The target is an archaeal protein containing a PadR transcription regulator N-terminal domain.

Target sequence: MKTEESFLTNLTKLYVLVALHKSPKYGYELMSDFLKITGKNLSAGQVYPLLNSMRKNGLVDVSAAYEGYRERKVYSLTDEGRKLRETVLGQLRDLLDYGGVCLE

Starting minibinder sequence: SKLTYDSMINILKFLALFHKGKEAKKKEKMIKELEEIIKSGAKSKKIRRKLRKMIKETEKELRASKDNKKARLFFAAMLGVLLIFEEENQ

Folding the sequences together gives this model.
Amino acid sequence: MKTEESFLTNLTKLYVLVALHKSPKYGYELMSDFLKITGKNLSAGQVYPLLNSMRKNGLVDVSAAYEGYRERKVYSLTDEGRKLRETVLGQLRDLLDYGGVCLE
Amino acid sequence: SKLTYDSMINILKFLALFHKGKEAKKKEKMIKELEEIIKSGAKSKKIRRKLRKMIKETEKELRASKDNKKARLFFAAMLGVLLIFEEENQ
């Protein structure tokens, strides 16, 4: 039972949903962007198992792409992944509405 | 979709990820304080006073963050959670 790991996985899952909404991305881009945005490291051991789990659950697609001579996997959201992202955005909107923007 | 306190806390933690240094530490501390209030419930005068203090501080920070979109999102969401909790525990 790993409550801390489960929590970190949930935050990383949310990050992936948001990041892949902007554009398809390579795994290394997800890691490098996370470091740039948060100042924290997202390791390959964290991100690739999560991406595989999200792929198996139908939230993410993977395809081959080439950077020069290297074949790399590029990740993108499925329709179900976009729907999950919209659910999270709806929850955020509900909180913002309840918090009120009337405070100036 | 249905808001639970777990999902609301996750949203706050996610929004806090987009801050660095002193600002990130402040927001993480506020989330921890909120988690403690939620676990305790609003049954004591001490907890209800702490809740009101957090609401006032969050409102102050929201006003001060008007031009800072990331901070505005965090403090508006934090205020939302605090007000929901206050309403449910009157």
């Amino acid at each position: 039972m790993k409550t801390e790991e489960s929590f970190l996985t949930n935050l990383t899952k949310l990050y992936v949903l948001v990041a892949l909404h902007k554009s398809p991305k390579y795994g290394y881009e997800l890691m490098s962007d996370f470091l740039k945005i948060t100042g924290k490291n997202l390791s390959a051991g964290q991100v690739y198992p999560l991406l595989n789990s999200m792929r198996k659950n139908g939230l993410v697609d993977v395809s081959a792409a080439y950077e020069g001579y290297r074949e790399r996997k590029v990740y993108s959201l499925t329709d179900e992944g976009r729907k999950l992202r919209e659910t999270v955005l709806g929850q955020l909107r509900d909180l913002l509405d309840y918090g009120g923007v009337c405070l100036e | 979709s249905k808001l639970t306190y777990d999902s609301m806390i996750n949203i706050l933690k996610f929004l806090a990820l987009f801050h660095k240094g002193k600002e990130a530490k402040k927001k993480e501390k506020m989330i921890k304080e909120l988690e403690e209030i939620i676990k305790s419930g609003a049954k004591s005068k001490k907890i209800r006073r702490k809740l009101r203090k957090m609401i006032k501080e969050t409102e102050k920070e929201l006003r001060a963050s008007k031009d800072n979109k990331k901070a505005r999102l965090f403090f508006a969401a934090m205020l939302g959670v605090l007000l929901i909790f206050e309403e449910e525990n009157q």

Every structure and binding outcome here comes from computation rather than experiment.

## Design 1: F14Y and L79F

Problem: How do F14Y and L79F alter the way the binder recognises the target?

Solution: Predicted recognition worsens sharply, and the binder cannot be placed reliably. Its F14 packs against target L14, Y15 and V18, and its L79 against target G99 and L103. An added hydroxyl may suit the first patch poorly, or a ring may crowd the second.

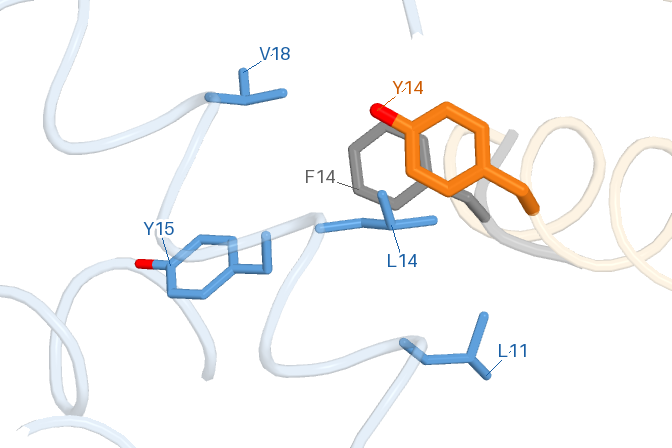
F14Y laid onto the earlier pose near target L11, L14, Y15 and V18, with the old side chain gray, the new one orange and target residues blue. Dashes in these pictures mark polar contacts in a single prediction; the discussion ignores those that don't recur across predictions.

## Design 2: M8D and I11V

Problem: What affinity change is expected from M8D with I11V?

Solution: A large decrease, with no dependable pose. Both original residues, in the binder's first helix, touch target L95, and I11 also meets target Q91 and L92. Valine trims just one carbon, so the charge that aspartate brings against a leucine is the likelier problem.

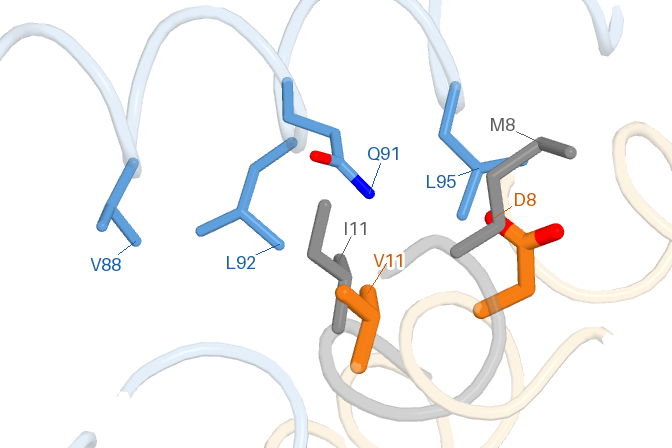
M8D and I11V near target Q91, L92 and L95.

## Design 3: L83M and E87I

Problem: If the binder carried L83M and E87I, would binding get stronger?

Solution: No, it is predicted to weaken, and the pose becomes uncertain. From the fourth helix, L83 packs against target Y98 while E87 hydrogen-bonds to it. Isoleucine's side chain cannot make that bond, though the more flexible methionine may also contribute.

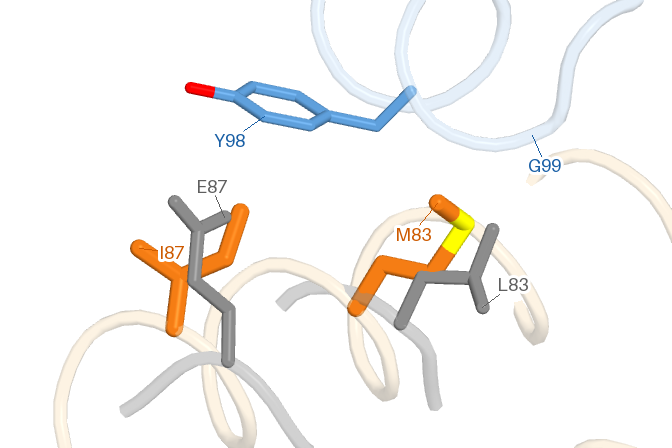
L83M and E87I near target Y98 and G99.

## Design 4: L17V and F18V

Problem: What consequence do L17V and F18V have for binding?

Solution: Modelled binding becomes weaker. V17 packs on target T38, which L17 only grazed, and V18 keeps the contact with target I37. Binder F14 gains target L11, but binder K13 loses it, and binder K20 loses both T38 and its hydrogen bond to the target K36 backbone. The smaller residues may reseat this end of the first helix.

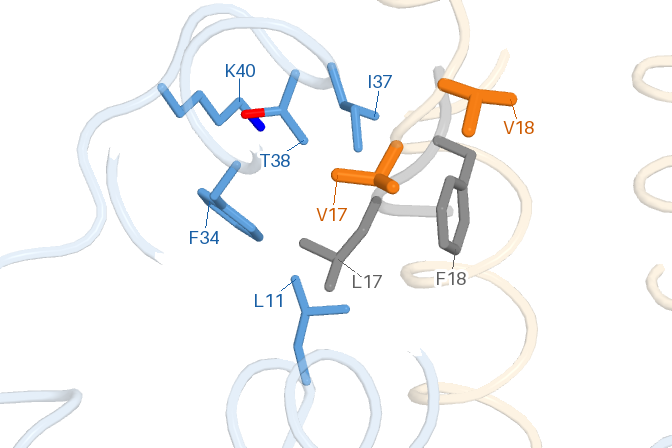
L17V and F18V near target F34, I37 and T38.

## Design 5: F14L and L79F

Problem: Is binding lost with F14L and L79F?

Solution: Yes, predicted binding declines steeply, leaving no trustworthy pose. Leucine at 14 offers target L14, Y15 and V18 less surface than a ring. Design 1 also carried L79F, so crowding near target G99 could explain both results.

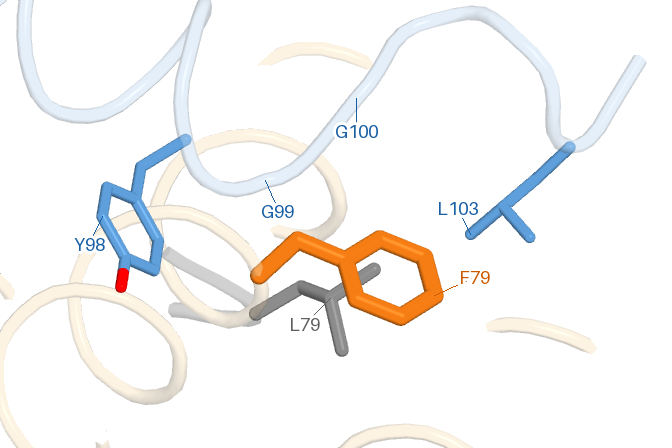
L79F laid onto the earlier pose near target G99 and L103.

## Design 6: F14L and L83N

Problem: Would the binder hold on more firmly with F14L and L83N?

Solution: No, far less firmly in the prediction, and its placement is unclear. Besides losing the ring at 14, it replaces the leucine against target Y98 with a polar amide. Either could undermine hydrophobic packing.

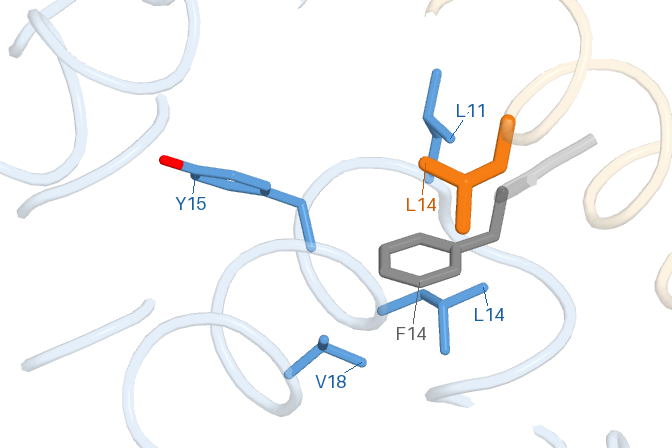
F14L near target L11, L14, Y15 and V18.

## Design 7: L17K

Problem: How does L17K alter recognition of the target?

Solution: Predicted recognition becomes much worse, with no reliable pose. Binder L17 only brushes target F34, I37, T38 and K40, yet this single mutation is enough. Lysine probably brings charge into a largely nonpolar spot, where target K40 may also repel it.

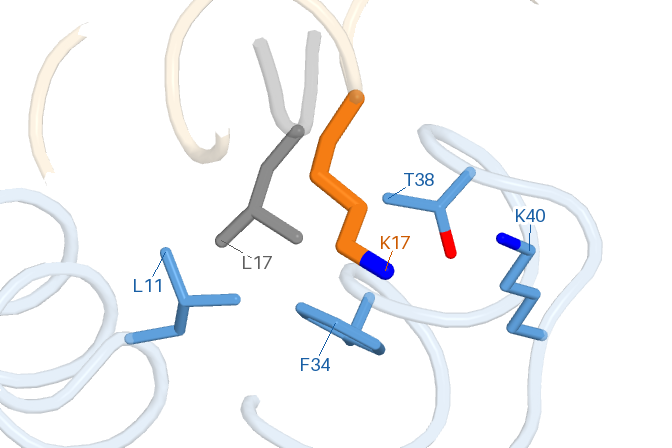
L17K near target F34, T38 and K40.

## Design 8: L3H and A77D

Problem: What is the expected affinity change for L3H with A77D?

Solution: A large decrease, and the model settles on no clear pose. L3, in the binder's opening loop, packs against target Q91 and L95, and A77, in its fourth helix, also meets L95. Both replacements are more polar and plausibly make poor neighbours for that leucine.

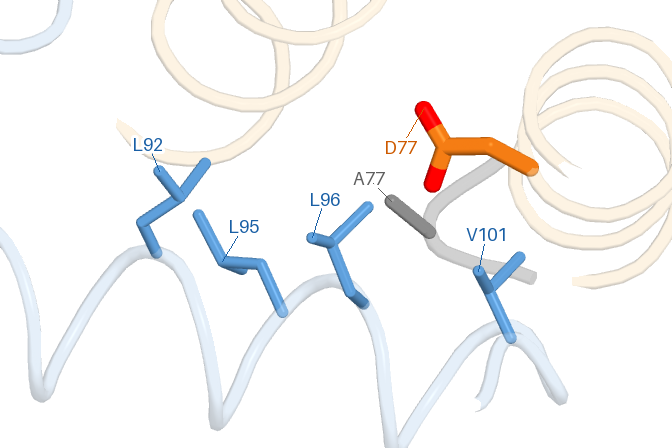
A77D near target L92, L95 and L96.

## Design 9: S7A and I11V

Problem: With S7A and I11V, would binding get stronger?

Solution: Yes, it is predicted to, and both mutations enter the best design so far. Binder S7 only skimmed target Q91, whereas A7 packs on target L8, as do binder L3 and N10 now. Binder T4 gains a hydrogen bond to target E5.

V11 keeps target L92 but gives up Q91 and L95, and binder K13, K20 and A77 each lose a packing contact. Alanine, nonpolar and helix-friendly, may drive the gain, though it is not tested alone.

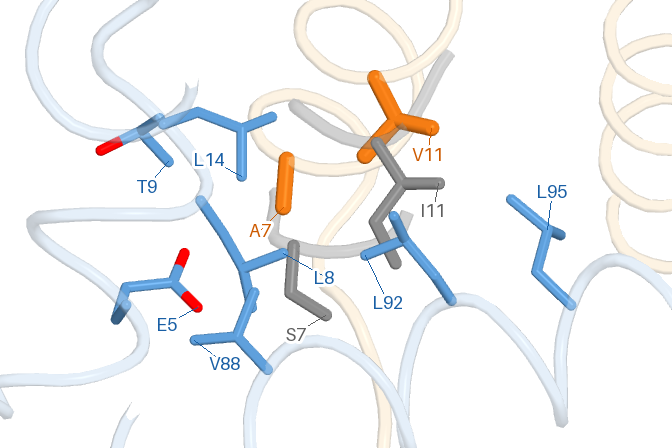
S7A and I11V near target E5, L8, L92 and L95.

## Design 10: N10D and L62F

Problem: What do N10D and L62F do to binding?

Solution: Computed binding becomes much weaker, with no credible pose. Binder N10 hydrogen-bonds to the backbone of target L8 and L11, and aspartate lacks its side-chain donor. In the third helix, L62 touches target V101, where phenylalanine may be too bulky.

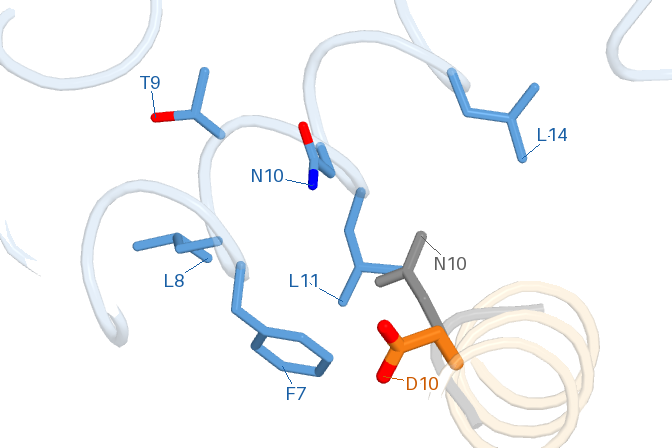
N10D near target L8, T9, N10 and L11.

## Design 11: A76S

Problem: Is binding lost with A76S?

Solution: No, predicted binding improves, and S76 joins the best design so far. Binder A76 rests on target V101, whereas S76 packs on target L96, and binder A77 regains target L95. No new hydrogen bond appears, so a small shift of the fourth helix may be responsible.

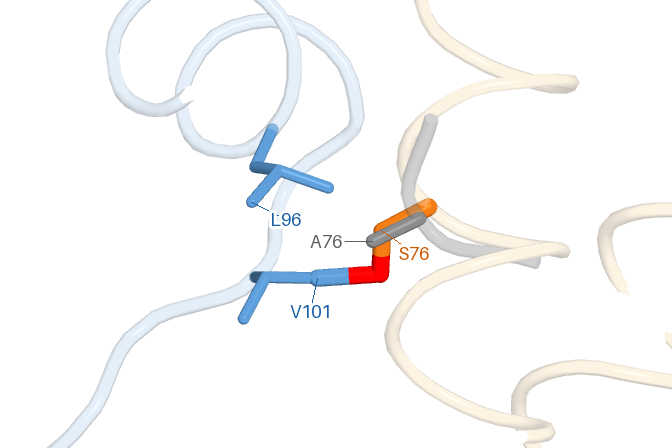
A76S near target L96 and V101.

## Design 12: S1T and V11I

Problem: Would S1T and V11I give the binder a firmer hold?

Solution: Yes, the modelled hold is firmer, and both are carried forward. The backbone of binder S1 hydrogen-bonds to target Q91, while T1 makes no lasting contact. Binder V11 reaches only target L92, but I11 spans L8, L92 and L95. That fuller packing is the likelier source of the gain.

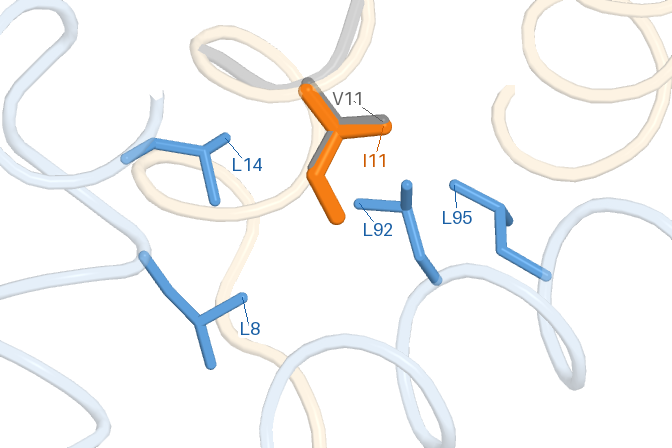
V11I near target L8, L92 and L95.

## Design 13: L15V

Problem: How does L15V affect recognition?

Solution: Predicted recognition worsens. Binder L15 just grazes target L96, V15 has no consistent target contact, and binder A77 loses target L95. The longer leucine may help hold the binder's helices in position.

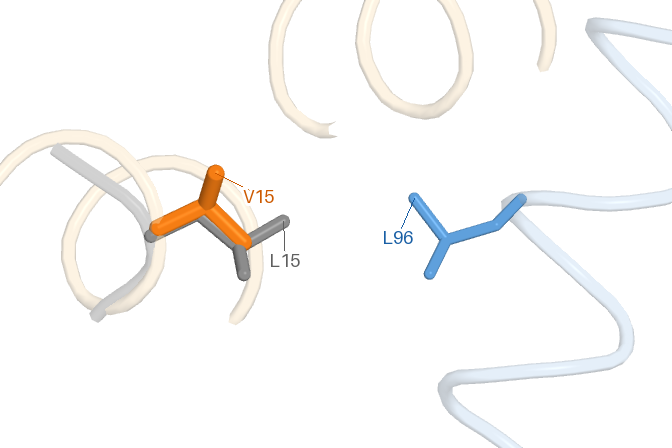
L15V near target L96.

## Design 14: A7L and F14L

Problem: What affinity change is expected from A7L with F14L?

Solution: A large decrease, without a dependable pose. Binder A7 sits against target L8, where leucine may not fit, and binder F14 covers target L11, L14, Y15 and V18. Every replacement of F14 has accompanied a steep predicted loss, though always alongside another mutation.

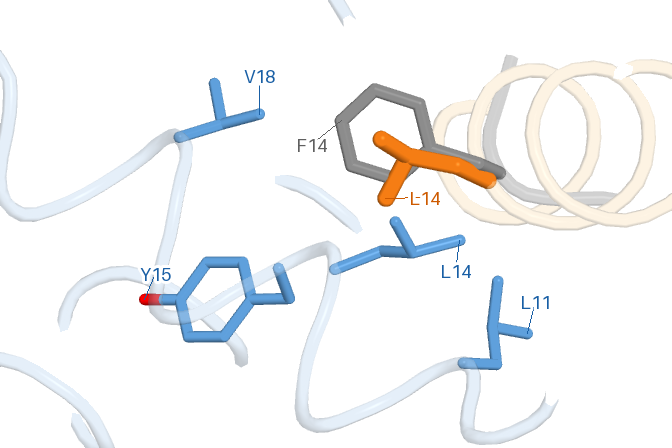
F14L beside target L11, L14, Y15 and V18.

## Design 15: I11A

Problem: If the binder carried I11A, would binding get stronger?

Solution: No, it is predicted to weaken greatly. Binder I11 packs against target L8, L92 and L95, while alanine scarcely reaches the last two. Binder L3, S76 and A77 also lose target L8, L96 and L95 respectively. Valine was tolerated here, but alanine apparently leaves too large a gap.

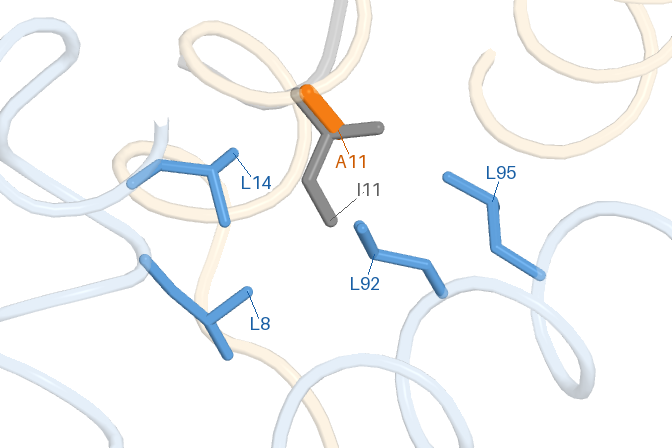
I11A near target L8, L92 and L95.

## Design 16: L3A

Problem: What consequence does L3A have for binding?

Solution: Modelled binding becomes far weaker, and the pose is uncertain. Although in a loop, binder L3 bridges target L8, Q91 and L95. Alanine is probably too short to do so.

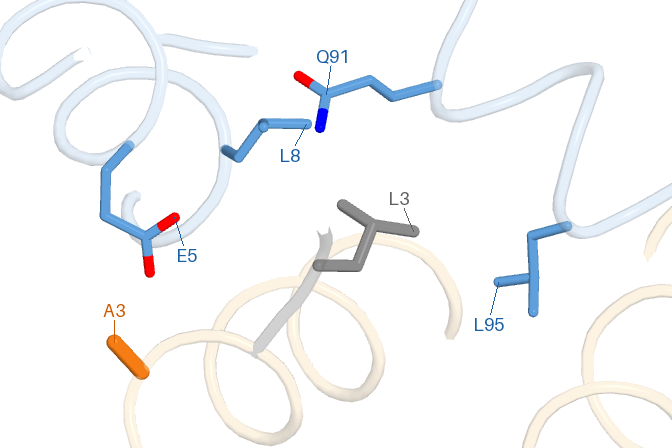
L3A laid onto the earlier pose near target L8, Q91 and L95.

## Design 17: L3K and E59F

Problem: Is binding lost with L3K and E59F?

Solution: Yes, predicted binding falls sharply, with no reliable placement. Lysine brings charge to where binder L3 meets target L8 and L95. Given L3A, losing that leucine may suffice, so the effect of replacing binder E59, which packs on target L103, stays unknown.

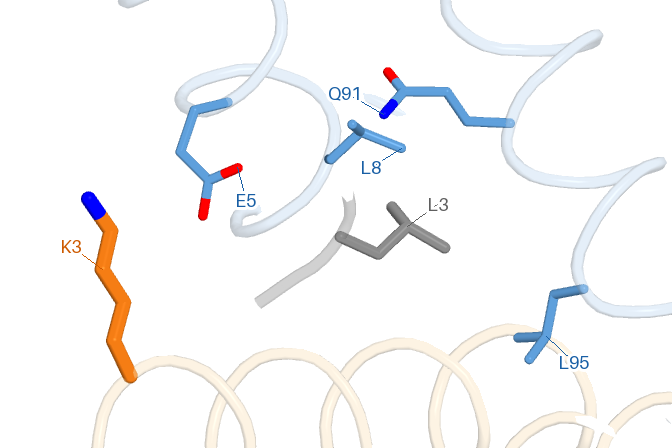
L3K laid onto the earlier pose beside target L8, Q91 and L95.

## What this target wants

The best overall is design 12, which carries S1T, S7A and A76S, with I11 restored. It is predicted to bind far better than the starting binder.

Final sequence: TKLTYDAMINILKFLALFHKGKEAKKKEKMIKELEEIIKSGAKSKKIRRKLRKMIKETEKELRASKDNKKARLFFSAMLGVLLIFEEENQ

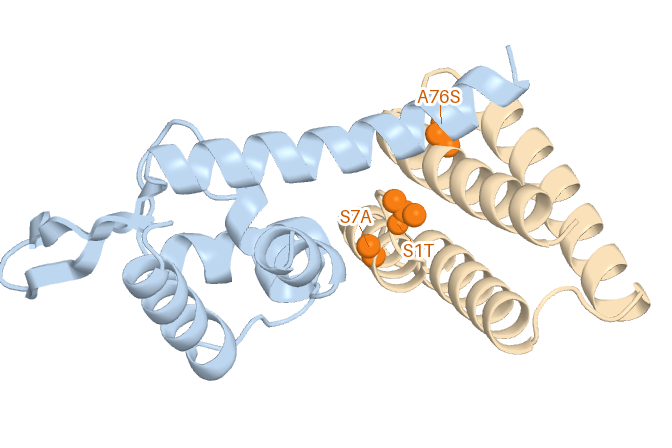
The final complex, with the target pale blue, the binder pale orange and side chains that differ from the start as orange spheres.

The predictions favor substantial hydrophobic side chains at binder L3 and I11, against target L8, L92 and L95, and at binder L17, against target L11, F34 and T38. They also favor leucine at binder 15 and a small serine at 76, beside target L96.

Evidence from paired mutations is less direct. On the binder, it supports alanine at 7, the F14 ring against target L14, Y15 and V18, and nonpolar residues at 8, 18, 77, 79 and 83. It also supports keeping hydrogen bonds from binder N10 to the target backbone and from binder E87 to target Y98.

The predictions disfavor cutting binder L3 or I11 down to alanine and putting lysine at 17. Charge against target L95 and extra bulk at binder 7, 62 or 79 also look risky.